Side chain choices for a nanobody against a bacterial CENP-V/GFA protein

This site on a bacterial CENP-V/GFA domain-containing protein poses a problem of mixed chemistry. Its strands are rich in alanine and isoleucine, while nearby loops carry charged and amide side chains. A binder has to cover nonpolar surface without leaving polar groups cut off from both water and a partner.

The target sequence is: MKIEGGCYCGDVRYESTGEPTAAIQCHCRECQYITGGNPNAIMIVPADGFRFTKGEPKAFARSDLERPVTRLFCPTCGTAIGTRTPNRPDSFIIKIGTLDDPSIYKPQAAIFTIDRQPFHHIPDGLPQFERRAG

The starting binder is a nanobody of 117 residues: QLQLVESGGGLVQAGGSMRLSCAASGFTFFFTMGWHRQAPGKQRELVAKINYLYTIYDDSVKGRFTISRDNTKNTVYLQMNSLKVEDTAVYYCAASILVEFGLETYWGQGTQVTVSS

Predicted structure:
Amino acid sequence: MKIEGGCYCGDVRYESTGEPTAAIQCHCRECQYITGGNPNAIMIVPADGFRFTKGEPKAFARSDLERPVTRLFCPTCGTAIGTRTPNRPDSFIIKIGTLDDPSIYKPQAAIFTIDRQPFHHIPDGLPQFERRAG
Amino acid sequence: QLQLVESGGGLVQAGGSMRLSCAASGFTFFFTMGWHRQAPGKQRELVAKINYLYTIYDDSVKGRFTISRDNTKNTVYLQMNSLKVEDTAVYYCAASILVEFGLETYWGQGTQVTVSS
């Protein structure tokens, strides 16, 4: 499945040719900082099918954590593009707002609902987990 | 612990039908479920996979095989119609859970499907 996307200003572009493996809505506090308060809507894709086609994102990882995730964003406009995790180098996590067609996103579960804010929406019938799915 | 148990395999004549079942336990939610097969002397290959976006079939089984799942039982099914001798293989159930934002895939022990002419 070919997916394309990029940042708001257009300086950073990407494609993914692998098959998406999961889609989730994450309510954790770290995600709230990244989204400006909303749950984080993400789609997980195979890293070996993902590449930047224009520009280079800037990376951030918290130096005070032992196994921090790496957050990639546009250095010009600040758009959060995606995440790499140290335990899953074979996966890339796309922020769905950067997709050229975000309507392909359908969450399978809401996770870390222990951090859910009163204004967060969780679709009716969506499986919810206080922490990890399962 | 996490377990996948296949059933429904056996011997069938070409042109016949067979339904495989796989019950997954040990977790309450599996992000992806599917079937792979391995013929003698060949590598294990995807047959069908079902996830939140779509269902995928290998080209060799499209129109003949149907994957479905029952989330209340954590069970995935493979309905195999119009079976051919080349469908003979060990069929393995696969199910994936999310661990630290990556999928971990677990496998059943396999069930033999033999299609005779």

Residues are numbered sequentially along each chain, not by an antibody scheme. Every structure and outcome here is a computed view of the interface, not a laboratory measurement. Each variant is made from the current lead, the best design so far, which at first is the starting nanobody.

As a variant of the current lead, Y to L at position 52 is a weaker predicted binder. In the lead, this CDR2 tyrosine lies against target A23, K106 and Q108. Leucine may be a poor substitute for its flat ring, though the variant cannot be placed reliably enough to tell.

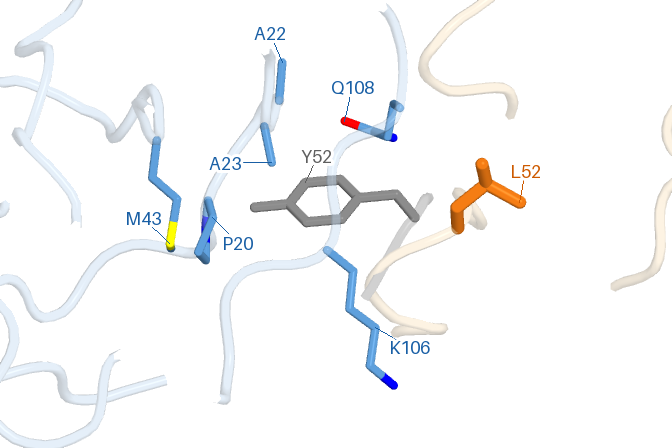
Y to L at binder position 52, with the old side chain gray, the new one orange, and target residues including A23, K106 and Q108 blue. The close-ups each come from a single predicted structure, whose polar contacts are dashed; the text goes by what most predictions agree on, which may be fewer bonds.

Judged against the current lead, F to P at position 29 with F to S at position 101 diminishes predicted binding. F29 in CDR1 touches target Q108 and P127, and F101 in CDR3 covers target I24, I42, I93 and I111. Losing both rings plausibly costs nonpolar contact, but the new arrangement is uncertain and neither change can be blamed alone.

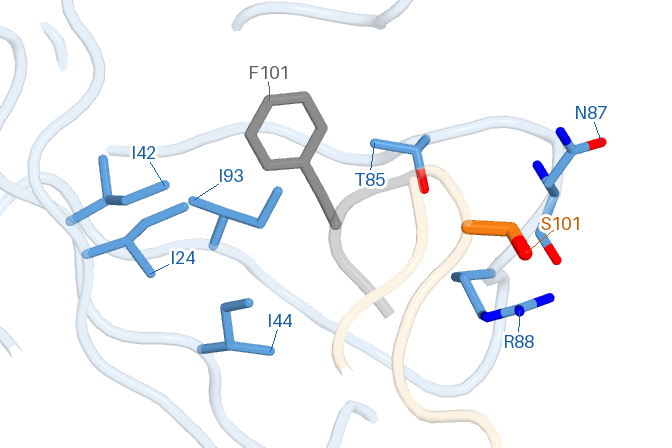
F to S at position 101, laid onto the earlier design's pose near target I24, I42 and I93.

With Y to W at position 52 and E to Y at position 100 applied, binding is expected to fall. Both changes add bulk, and the second replaces a CDR3 glutamate that hydrogen bonds to target N87. No dependable structure emerges to show which matters.

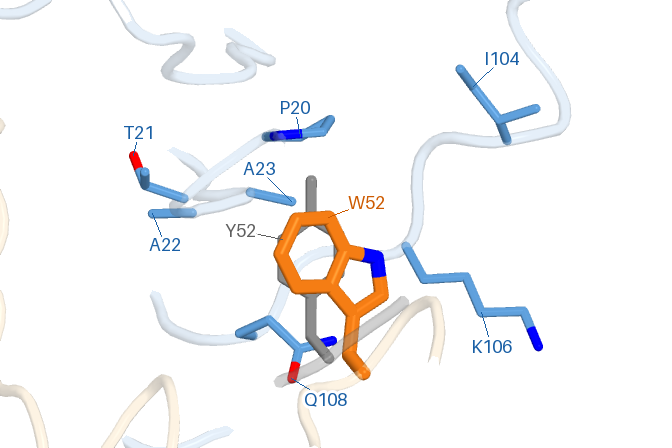
Y to W at position 52, near target A23, K106 and Q108.

The predicted outcome of F to I at position 29 with N to H at position 51 is a loss. A branched chain replaces the ring beside target Q108 and P127, and a larger histidine replaces a CDR2 asparagine that only grazes target P20. Either could disturb the fit, and their new contacts are unresolved.

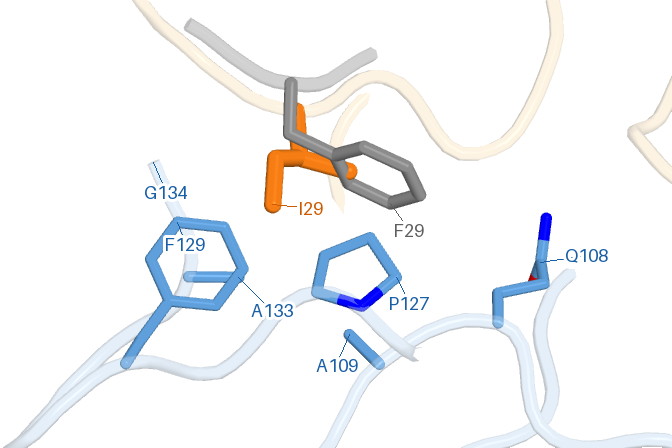
F to I at position 29, laid onto the earlier design's pose near target Q108, P127 and F129.

The variant with L to Y at position 103 is modelled as a weaker binder than the current lead. This CDR3 leucine rests on target T21. A longer, more rigid side chain may not fit there, although the tyrosine's placement is unclear.

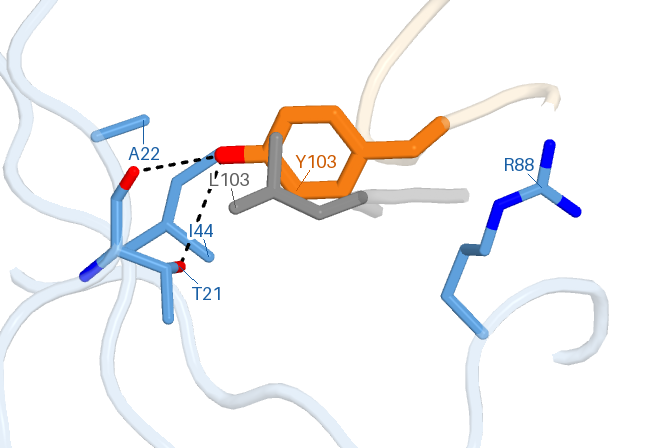
L to Y at position 103, near target T21, A22, I44 and R88.

Compared with the current lead, F to Y at position 31 gives diminished predicted binding. F31 in CDR1 sits among target A22, I24, Q108 and A133, and its backbone hydrogen bonds to that glutamine. Burying a hydroxyl in these largely nonpolar surroundings could be costly, but there is no reliable pose to confirm it.

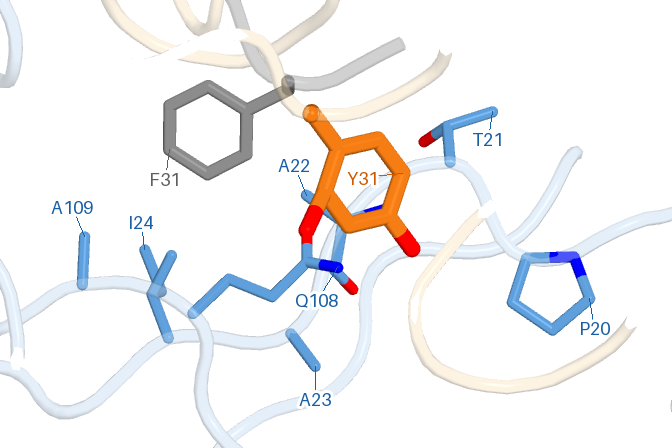
F to Y at position 31, near target A22, I24 and Q108.

With Y to D at position 52 applied, modelled binding is reduced. A short, charged aspartate is unlikely to reproduce the ring's contact with target A23, K106 and Q108, and where it settles is uncertain. The starting nanobody remains the lead.

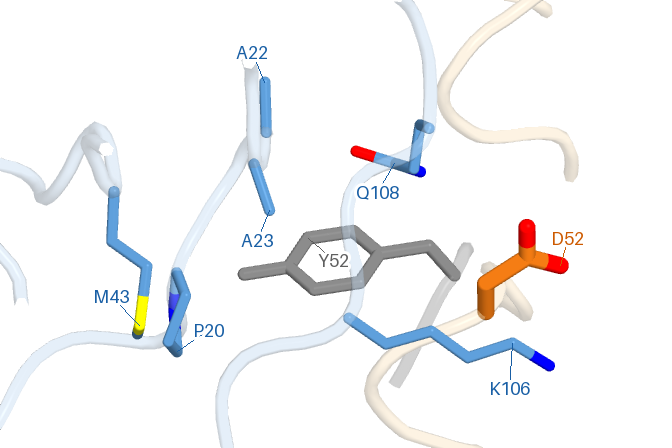
Y to D at position 52, near target A23, K106 and Q108.

The outcome of Y to F at position 52 is an improvement in predicted binding. The ring keeps target A23 and Q108, leaves K106, and gains P20, T21, A22 and M43. Without the hydroxyl, it seems able to settle against less polar surface in this version of the loop. Binder N51 also gains a hydrogen bond to target E19. This variant becomes the current lead.

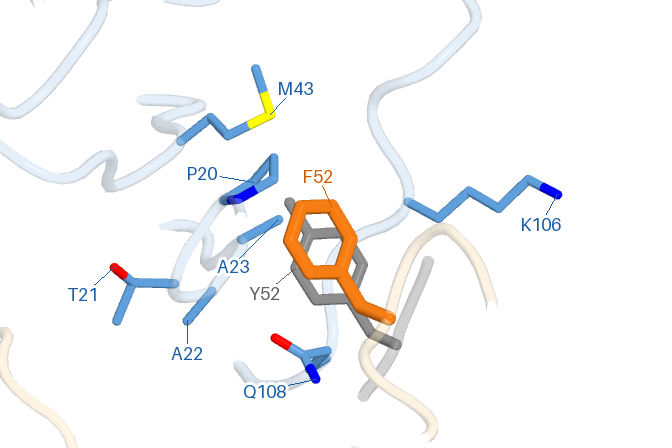
Y to F at position 52, near target P20, T21, A22, A23 and M43.

As a variant of that lead, L to P at position 53 is a stronger predicted binder. The leucine touches target M1, P20 and I104, whereas the proline meets K106. Binder N51 gains hydrogen bonds to the backbone of target P20 and T21, and binder F29 reaches target F129, while binder F52 leaves target P20, A22 and A23. Proline restricts backbone rotation and may favor a CDR2 shape that suits those hydrogen bonds. The change is carried forward.

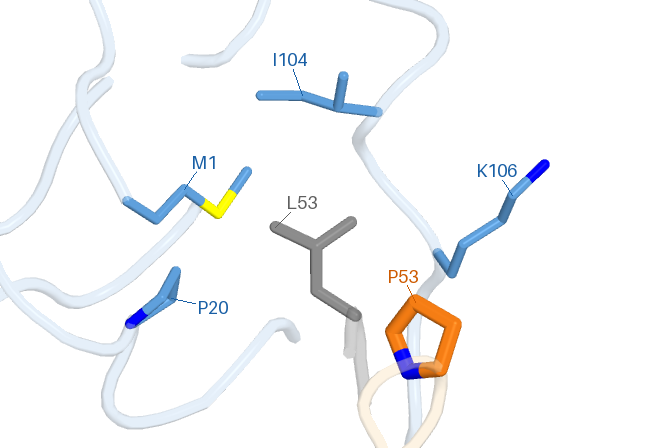
L to P at position 53, near target M1, P20, I104 and K106.

Judged against the current lead, F to Y at position 52 confers improved predicted binding, and the restored tyrosine is kept. Both rings lie against target K106, and both residues hydrogen bond through their backbone to target Q108, so the contacts do not explain the gain. Perhaps the ring's location beside the new proline now accommodates a hydroxyl. A preference at one position can reverse once its neighbor changes.

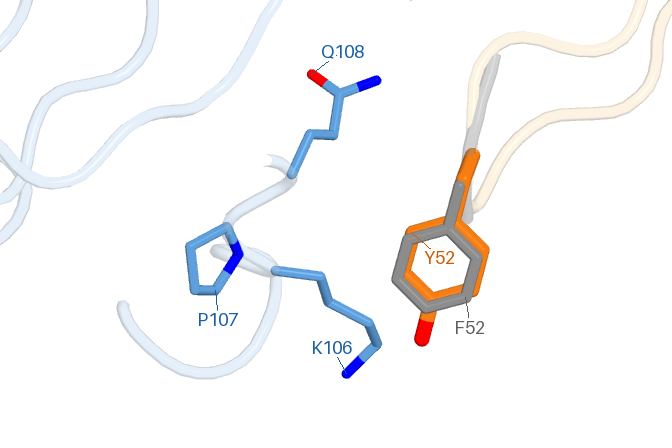
F to Y at position 52, near target K106, P107 and Q108.

With F to W at position 101 applied, binding is expected to stay about the same. In the lead, F101 now contacts target I24, I42, I44, T85 and I93, and its backbone hydrogen bonds to target S91. Tryptophan keeps all of these and adds target I111. The patch apparently accepts a larger ring without rewarding it, and the lead retains phenylalanine.

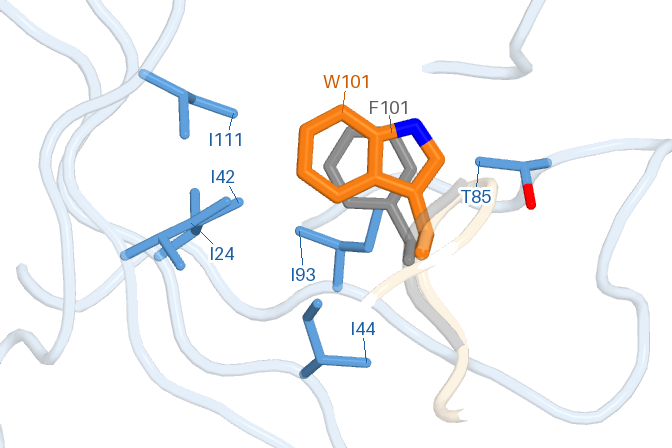
F to W at position 101, near target I24, I42, I44, I93 and I111.

For F to L at position 101, the result is a loss of predicted binding. Leucine reaches only target I44 and I93 and lacks the hydrogen bond to S91. Binder L98 also loses touch with target I44. Being nonpolar seems insufficient here without the breadth of an aromatic ring, so F101 stays.

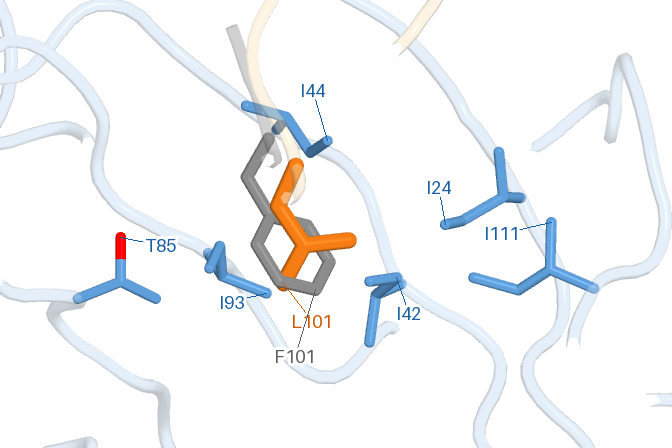
F to L at position 101, near target I24, I42, I44 and I93.

The variant with E to D at both positions 100 and 104 is a stronger predicted binder and becomes the current lead. Each CDR3 side chain shortens by one carbon while keeping its charge. D100 still touches target N87 but loses the hydrogen bond, and D104 preserves the salt bridge with target R88. Binder T28 gains contact with target G134, while binder L98 loses target I44. Shorter side chains may sacrifice less freedom on binding, but the contacts offer no clear explanation, and neither change is tested alone.

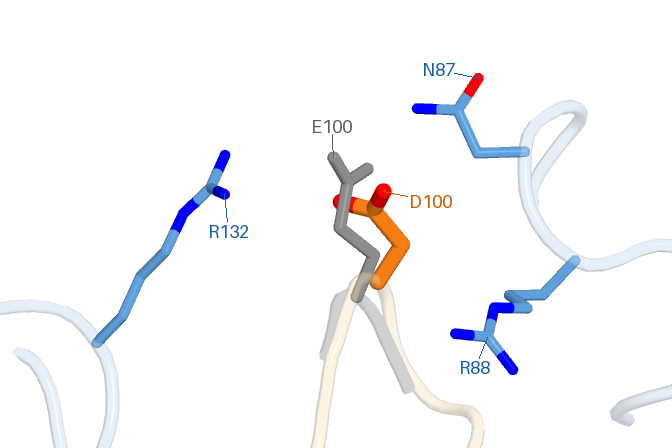
E to D at position 100, near target N87, R88 and R132.

Set against this lead, Y to D at position 52 sharply diminishes predicted binding. The backbone hydrogen bond to target Q108 survives, but contact with target K106 goes, suggesting that an opposite charge cannot replace a ring against this lysine. Binder N51 loses its hydrogen bond to target E19, and binder F27 and T28 part from target A133 and G134, respectively. A new hydrogen bond from binder Y54 to the backbone of target I104 apparently does not compensate.

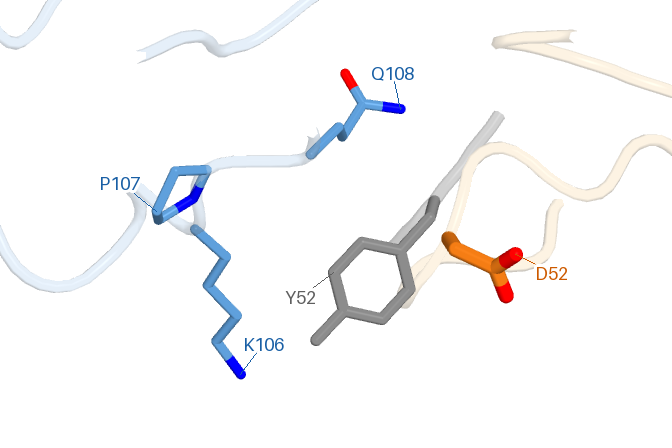
Y to D at position 52, near target K106, P107 and Q108.

With N to S at position 51 applied to the same lead, computed binding is greatly reduced. The asparagine hydrogen bonds to target E19 and Q108 and to the backbone of P20 and T21. Serine keeps only the link to Q108, probably because its short hydroxyl cannot span the partners an amide can. Binder Y54 trades target M1 and P20 for a hydrogen bond to the backbone of target I104, and binder F27 loses target A133.

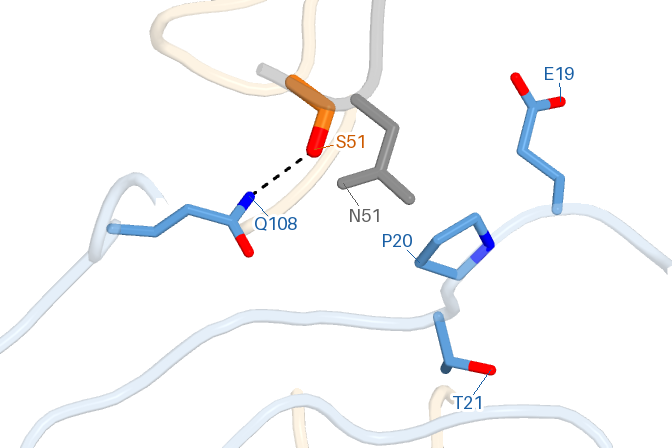
N to S at position 51, near target E19, P20, T21 and Q108.

The best design overall carries L to P at position 53 and E to D at positions 100 and 104, with tyrosine back at position 52. It is predicted to bind far better than the start, and its interface is modelled with confidence.

Its sequence is: QLQLVESGGGLVQAGGSMRLSCAASGFTFFFTMGWHRQAPGKQRELVAKINYPYTIYDDSVKGRFTISRDNTKNTVYLQMNSLKVEDTAVYYCAASILVDFGLDTYWGQGTQVTVSS

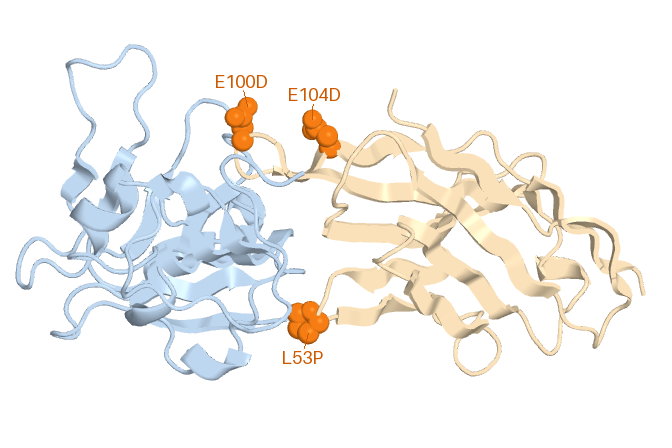
The whole final complex, with the target pale blue, the binder pale orange, and side chains that differ from the start as orange spheres.

The predictions favor a binder that combines aromatic packing with a well placed polar side chain in CDR2. Position 101 calls for phenylalanine or tryptophan over the target's isoleucine patch. In CDR1, phenylalanine is preferred to tyrosine at 31 and is also retained at 29, though that position is only altered in paired changes. CDR2 does best with asparagine at 51 linking target E19, P20, T21 and Q108, followed by tyrosine and proline against target K106. In CDR3, aspartates at 100 and 104 are favored as a pair, facing target N87 and R88.

The changes to avoid, by these predictions, are leucine or aspartate at binder position 52, serine at 51, leucine at 101, and tyrosine at 31 or 103. The ring at 52 is best chosen together with its neighbor: phenylalanine is favored beside leucine at 53, and tyrosine beside proline.